The target is a DUF306 domain-containing protein from Hydrogenophaga.

Target sequence: MTRPLNLRRRHVLLALPLTAAGCAGLSAAPAPVLVGTEWRLESLGGKDLPASSQASLTFPESGRVAGNASCNRFFGTYTQTGQKLSFSQMGSTRMACIGPAAEQETRYLAALQKATGFEVDGGRLILRLSGQEPPLRFSRVR

Starting nanobody, numbered sequentially along the chain: QVQLQESGGGLVQAGGSLRLSCAASGSISSSDLMGWYRQAPGKQREFVAISYVKELFYAGSVKGRFTISRDNAKNTVYLQMNSLEPEDTAVYYCNVRHGSKQYWGQGTQVTVSA

Structure prediction before any mutation:
């Protein structure tokens, strides 16, 4: 009965009862709050939009999303789990729309369908998109 | 299924006012989109106003003159039309969107005389 390794292993195990690690490490970070926020689209397809652009994204209540697509208003639902985010198929007001605004509206709504997650940093919202798509970048309106 | 009944159309002189109503029957939610479109003779149907959740949206040609409102207890949407112009002459249609389905009323005629 001359095995000091048991005592050394007990000291390691006693240090591993982890009284601090077990309690401190399990708290989930709170999910960012989107409800009540309004955002202006600043970048689409990796290119900055002109200051005159009206494209926006709003979260008027839990699970509901709306905004300006450039010509039309759009609306839909979203699901959020932590920083994961996805949107429903969007409906719109379906006004006649031509030229660059119509092209931007189509591209913006299509990009929203590819959203997989988001980040909020002060006055900025970043929507990560699936595939090799550049993220959508927004500035806060309120 | 949803059924829509418009009322309140008619003949009015320019500068006058009308209030349209649209009662919805059947299964709708207070979060469903309700709105108004219009179609003038020889033109495509165009957006007028919508109510969605707490947001109201207007076509530029009617902003400041028309007001959409909603009574969720009665499943009814209203369009208060003020300062009417001859260019507002059209058939006005009620629209409800519930999920992927859209519903349209039969329309109510609004005629604005000079």
């Amino acid at each position: 009965m001359t095995r000091p390794l048991n005592l050394r292993r007990r000291h390691v195990l006693l240090a591993l009862p982890l009284t601090a690690a077990g309690c401190a490490g399990l708290s989930a970070a709170p999910a960012p709050v989107l409800v009540g926020t309004e955002w202006r689209l600043e970048s689409l397809g990796g290119k900055d939009l002109p200051a005159s652009s009206q494209a926006s994204l709003t979260f008027p209540e839990s699970g509901r999303v709306a905004g300006n697509a450039s010509c039309n208003r759009f609306f839909g639902t979203y699901t959020q789990t932590g920083q994961k985010l996805s949107f429903s198929q969007m409906g719109s007001t379906r006004m006649a729309c031509i030229g660059p605004a119509a092209e931007q509206e189509t591209r913006y709504l299509a990009a929203l369908q590819k959203a997989t997650g988001f980040e909020v940093d002060g006055g900025r919202l970043i929507l990560r998109l699936s595939g090799q798509e550049p993220p959508l970048r927004f500035s806060r309106v309120r | 299924q949803v059924q829509l009944q418009e009322s309140g159309g008619g003949l009015v002189q320019a500068g006058g006012s009308l209030r349209l109503s649209c009662a919805a029957s059947g299964s709708i939610s207070s979060s469903d989109l309700m709105g108004w479109y219009r179609q003038a003779p020889g033109k495509q149907r165009e957006f007028v106003a919508i109510s969605y959740v707490k947001e109201l949206f207007y076509a530029g040609s009617v902003k400041g003159r028309f007001t959409i409102s909603r009574d969720n207890a009665k499943n009814t949407v209203y369009l208060q039309m003020n300062s009417l112009e001859p260019e507002d002459t059209a058939v006005y249609y009620c629209n409800v969107r519930h999920g992927s389905k859209q519903y349209w009323g039969q329309g109510t005629q609004v005629t604005v005389s000079a």

All structures and binding effects described here are computed predictions, not measurements.

## Mutant 1: Y52→R

The binder's Y52, in CDR2, rests against target R64, A66 and F75 and hydrogen-bonds to the backbone of G76. With Y52→R in the binder, predicted affinity falls. No reliable pose emerges, possibly because the swap brings a positive charge up to target R64. The starting design remains the running best.

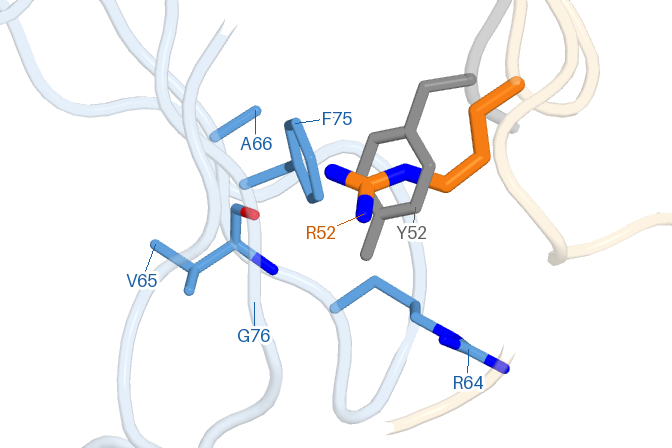
Y52→R overlaid on the earlier pose near target R64, F75 and G76, with the old side chain gray, the new one orange and target residues blue. The close-ups each come from a single predicted structure, whose polar contacts are dashed; the text follows the consensus of the predictions, so the two can differ.

## Mutant 2: Y52→F

Y52→F keeps the ring that lies against target R64, A66 and F75 but removes its hydroxyl. Following this swap, the modelled complex is less stable, and its arrangement is uncertain. A ring this large may need a hydrogen bond to settle here.

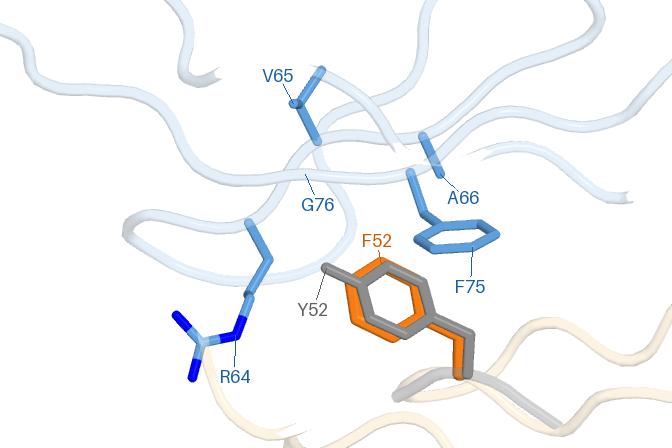
Y52→F beside target R64, A66, F75 and G76.

## Mutant 3: F57→R

The swap F57→R replaces a CDR2 ring that leans on target R73. The predicted outcome for binding is a decline. The mutant has no dependable pose, and repulsion between the two arginines is a plausible cause.

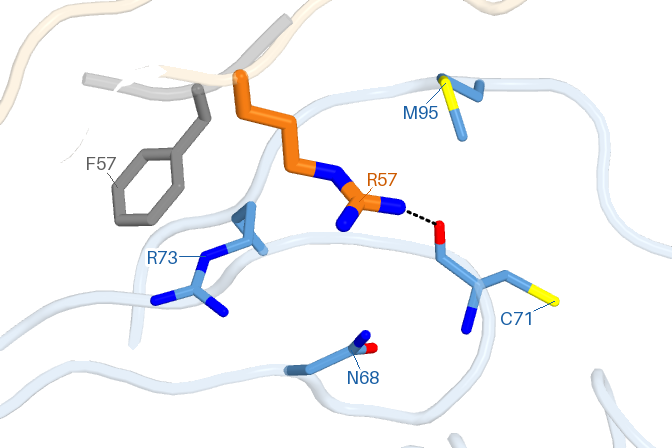
F57→R near target N68, R73 and M95.

## Mutant 4: L33→P

The binder's L33, in CDR1, touches target F75. When L33→P goes in, computed affinity rises, and this mutant becomes the running best.

P33 keeps the F75 contact, and the gains appear elsewhere. Binder S31 now lies against target R64 and hydrogen-bonds to it through its own backbone, while binder Y52 adds a bond to the backbone of V65. Proline restricts backbone rotation, so it may hold CDR1 in a shape that suits this surface.

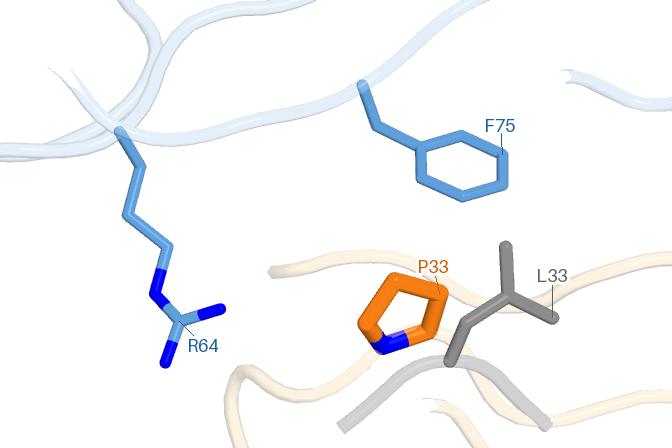
L33→P with target R64 and F75.

## Mutant 5: Y52→E

In the running best, Y52 contacts target R64, A66 and F75 and bonds to the V65 and G76 backbone. After Y52→E, the complex is predicted to be far less stable. No convincing pose is found. Although R64 offers an opposite charge, a carboxylate is probably too costly to strip of water beside A66 and F75.

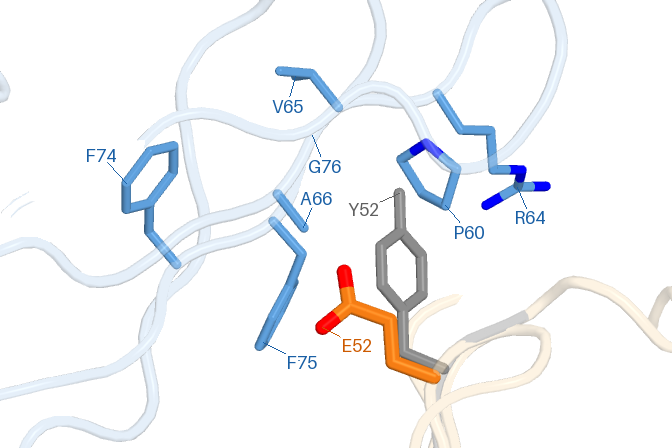
Y52→E overlaid on the earlier pose among target R64, V65, A66, F75 and G76.

## Mutant 6: Y52→F

Y52→F is now made alongside P33, where the tyrosine bonds to the backbone of target V65 and G76. The modelled result is a decline in binding.

F52 still sits against target R64, V65, A66 and F75, but its hydrogen bonds are gone, as is the bond from the binder's S31 backbone to R64. The mutant seems to keep the ring's bulk without the polar contacts that compensate for it.

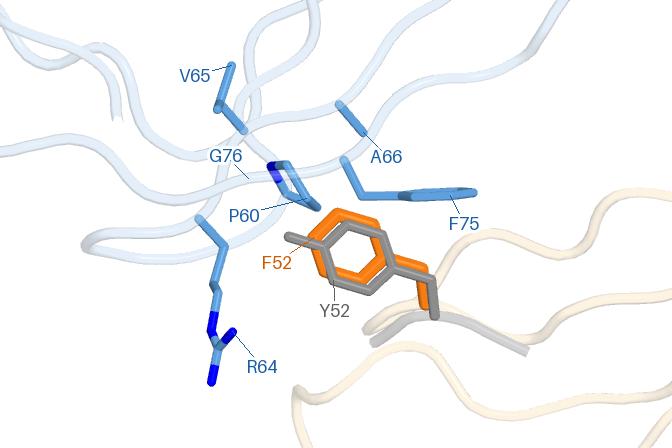
Y52→F among target R64, V65, A66, F75 and G76.

## Mutant 7: S31→N

The binder's S31, in CDR1, hydrogen-bonds to target E61, and both touches and bonds to R64. With S31→N, expected affinity drops, and the pose becomes uncertain. Asparagine can also form hydrogen bonds, but its larger amide may not fit the spacing that serves serine.

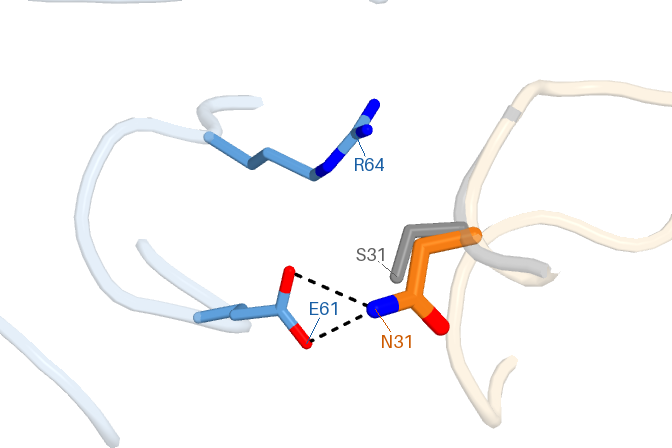
S31→N with target E61 and R64.

## Mutant 8: V53→N

The binder's V53, in CDR2, nestles against target P60, E61 and R64. Following V53→N, the computed complex is much less stable, with no trustworthy pose. Valine probably fits against the proline ring and the carbon stretches of the charged side chains, where a polar amide would be poorly satisfied.

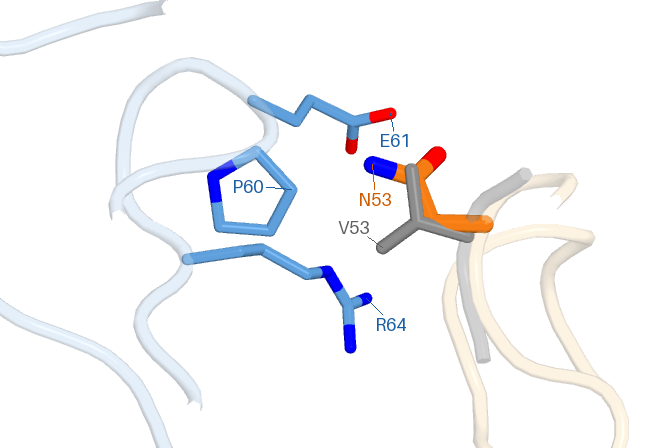
V53→N overlaid on the earlier pose by target P60, E61 and R64.

## Mutant 9: F57→R

F57→R is made in the P33 background, where the ring still rests on target R73. The predicted outcome is a steep decline in binding. Once more the pose is unresolved, which fits the idea that R73 repels a positive neighbour.

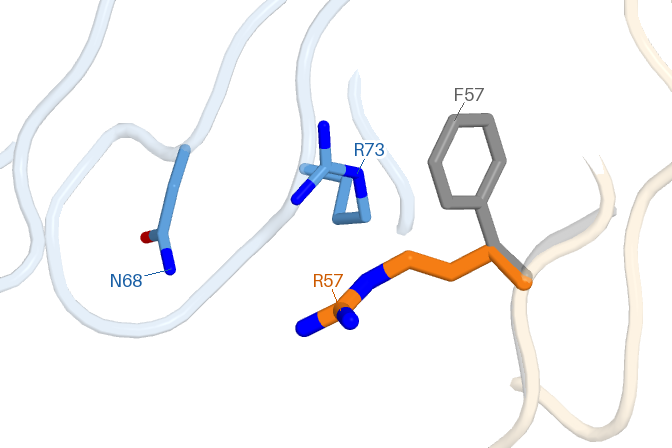
F57→R overlaid on the earlier pose near target N68 and R73.

## Mutant 10: R97→K

The binder's R97, in CDR3, lies against target F75. When R97→K is introduced, predicted affinity roughly holds. K97 touches target G91 instead, so one modest contact may simply stand in for another. The running best keeps R97.

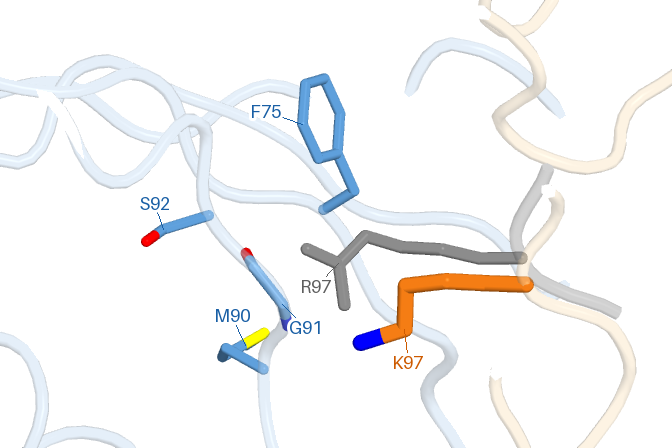
R97→K with target F75, M90, G91 and S92.

## Mutant 11: S29→R

The binder's S29, in CDR1, only grazes target R64. Following S29→R, the modelled complex is less stable and has no well-defined pose. The serine's faint contact explains little, but the longer arginine could carry its charge within range of R64.

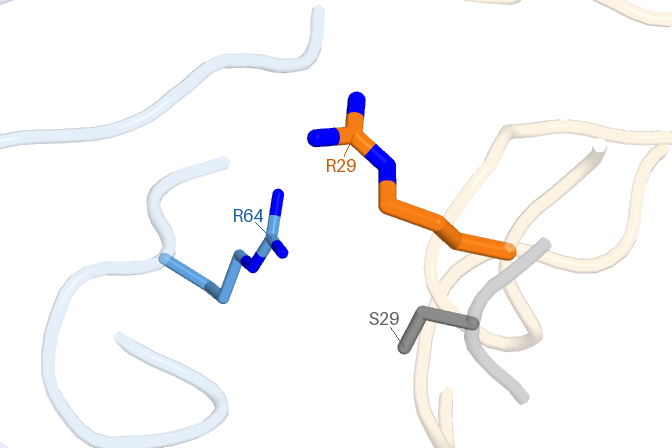
S29→R near target R64.

## Mutant 12: Q102→E

The swap Q102→E alters a CDR3 residue that has no lasting contact with the target. The computed outcome for binding is an improvement, and the running best now carries P33 and E102.

E102 forms a salt bridge with target R94. Glutamate is nearly the same shape as glutamine, so the gain most likely comes from the added charge.

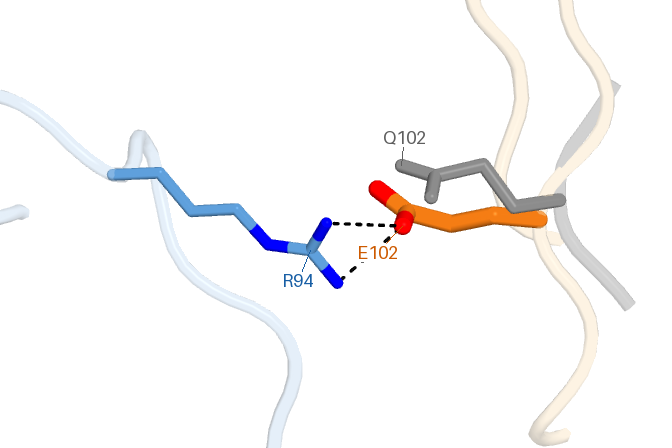
Q102→E with target R94.

## Mutant 13: Y52→R

With P33 and E102 in place, Y52 still contacts target R64, A66 and F75 and bonds to the V65 and G76 backbone. When Y52→R is put into this binder, predicted affinity falls sharply. No credible pose results. Together with the glutamate mutant, this suggests that the site accepts neither charge.

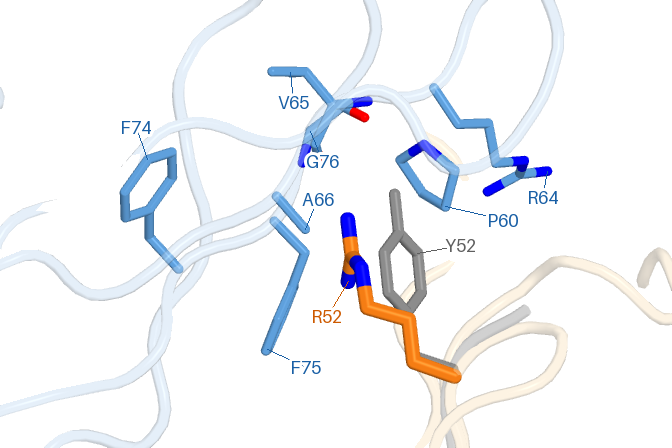
Y52→R overlaid on the earlier pose among target R64, V65, A66, F75 and G76.

## Mutant 14: F57→D

F57→D puts a short acid in place of the ring that leans on target R73. After this swap, the modelled complex is about as stable as before.

D57 stays against R73 and forms a salt bridge with it, which may just repay the loss of the ring. An arginine offers both a flat face and a charge, which would explain why phenylalanine and aspartate serve alike. The running best keeps F57.

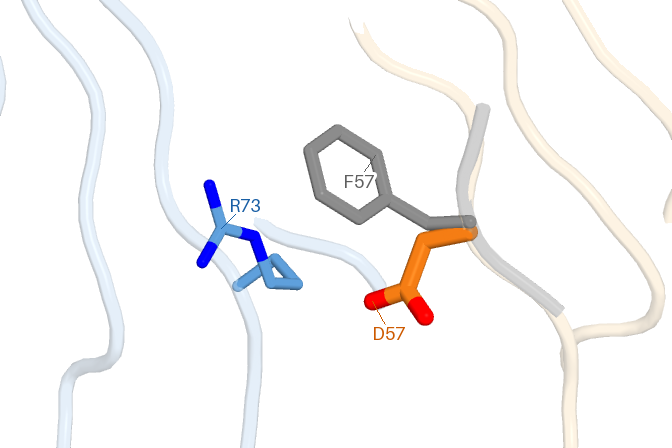
F57→D with target R73.

## Mutant 15: Y52→L

Y52→L places a smaller, branched hydrocarbon where tyrosine touches target R64, A66 and F75 and bonds to the V65 and G76 backbone. The predicted outcome is a large improvement in binding, and L52 joins P33 and E102 in the running best.

L52 retains only the F75 contact, but its neighbours gain. Binder E55 now lies against target R73, and binder F57 reaches T93 and M95. Leucine may let CDR2 settle more closely than either aromatic ring allows. On that reading, tyrosine's hydrogen bonds help accommodate a bulky ring and become dispensable once the ring is gone.

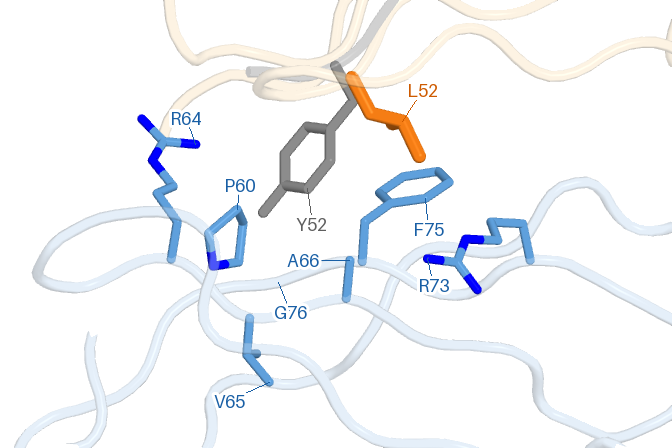
Y52→L among target R64, A66, R73 and F75.

## Mutant 16: D32→R

The binder's D32, in CDR1, forms a salt bridge with target R64. With D32→R, computed affinity falls steeply, and no reliable pose is found. Reversing the charge probably turns an attraction into a repulsion. The running best keeps D32.

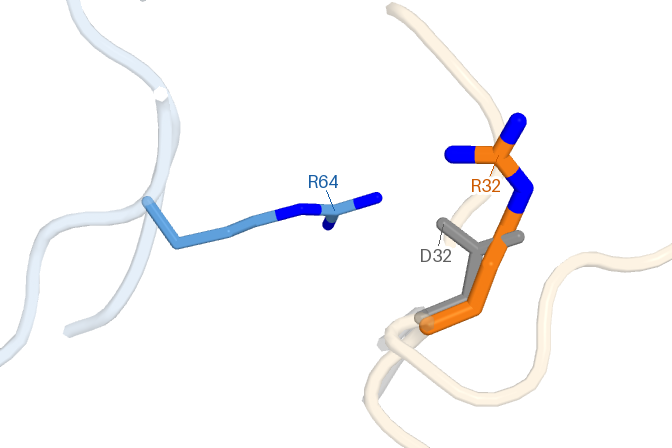
D32→R overlaid on the earlier pose beside target R64.

## What the target asks of a binder

The best design overall carries L33→P/Y52→L/Q102→E. It is predicted to bind far better than the starting nanobody, and its interface is modelled with confidence.

Final sequence: QVQLQESGGGLVQAGGSLRLSCAASGSISSSDPMGWYRQAPGKQREFVAISLVKELFYAGSVKGRFTISRDNAKNTVYLQMNSLEPEDTAVYYCNVRHGSKEYWGQGTQVTVSA

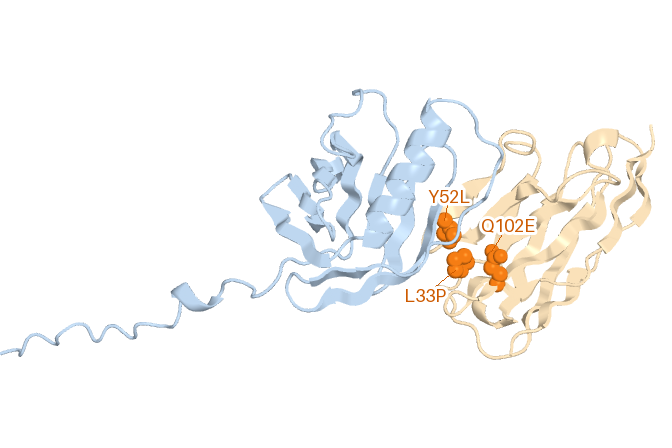
The whole final complex, with the target pale blue, the binder pale orange and the side chains that differ from the start as orange spheres.

The predictions favor compact nonpolar side chains around target F75, which meets binder P33, I50 and L52 as well as R97. Proline is preferred to leucine at binder position 33, and leucine to either tested aromatic at 52. Valine at 53 suits the patch formed by target P60, E61 and R64, while binder F47 and F57 cover target T93 and M95.

They also favor acids facing the target's arginines: binder D32 with R64, E55 with R73, and E102 with R94. A small serine at binder position 31 supplies hydrogen bonds to target E61 and R64. Binder Y37 and R97 bond to the target backbone at S92 and Q89, respectively, although Y37, like F47, I50 and E55, is never varied. Before the leucine swap, aspartate does about as well as phenylalanine at 57, and lysine about as well as arginine at 97.

The modelled results argue against arginine at binder positions 29, 32, 52 and 57, all near a target arginine. They also disfavor glutamate or phenylalanine at 52 and asparagine at 31 or 53. An acid appears useful where it can pair with an arginine without displacing a nonpolar contact with F75.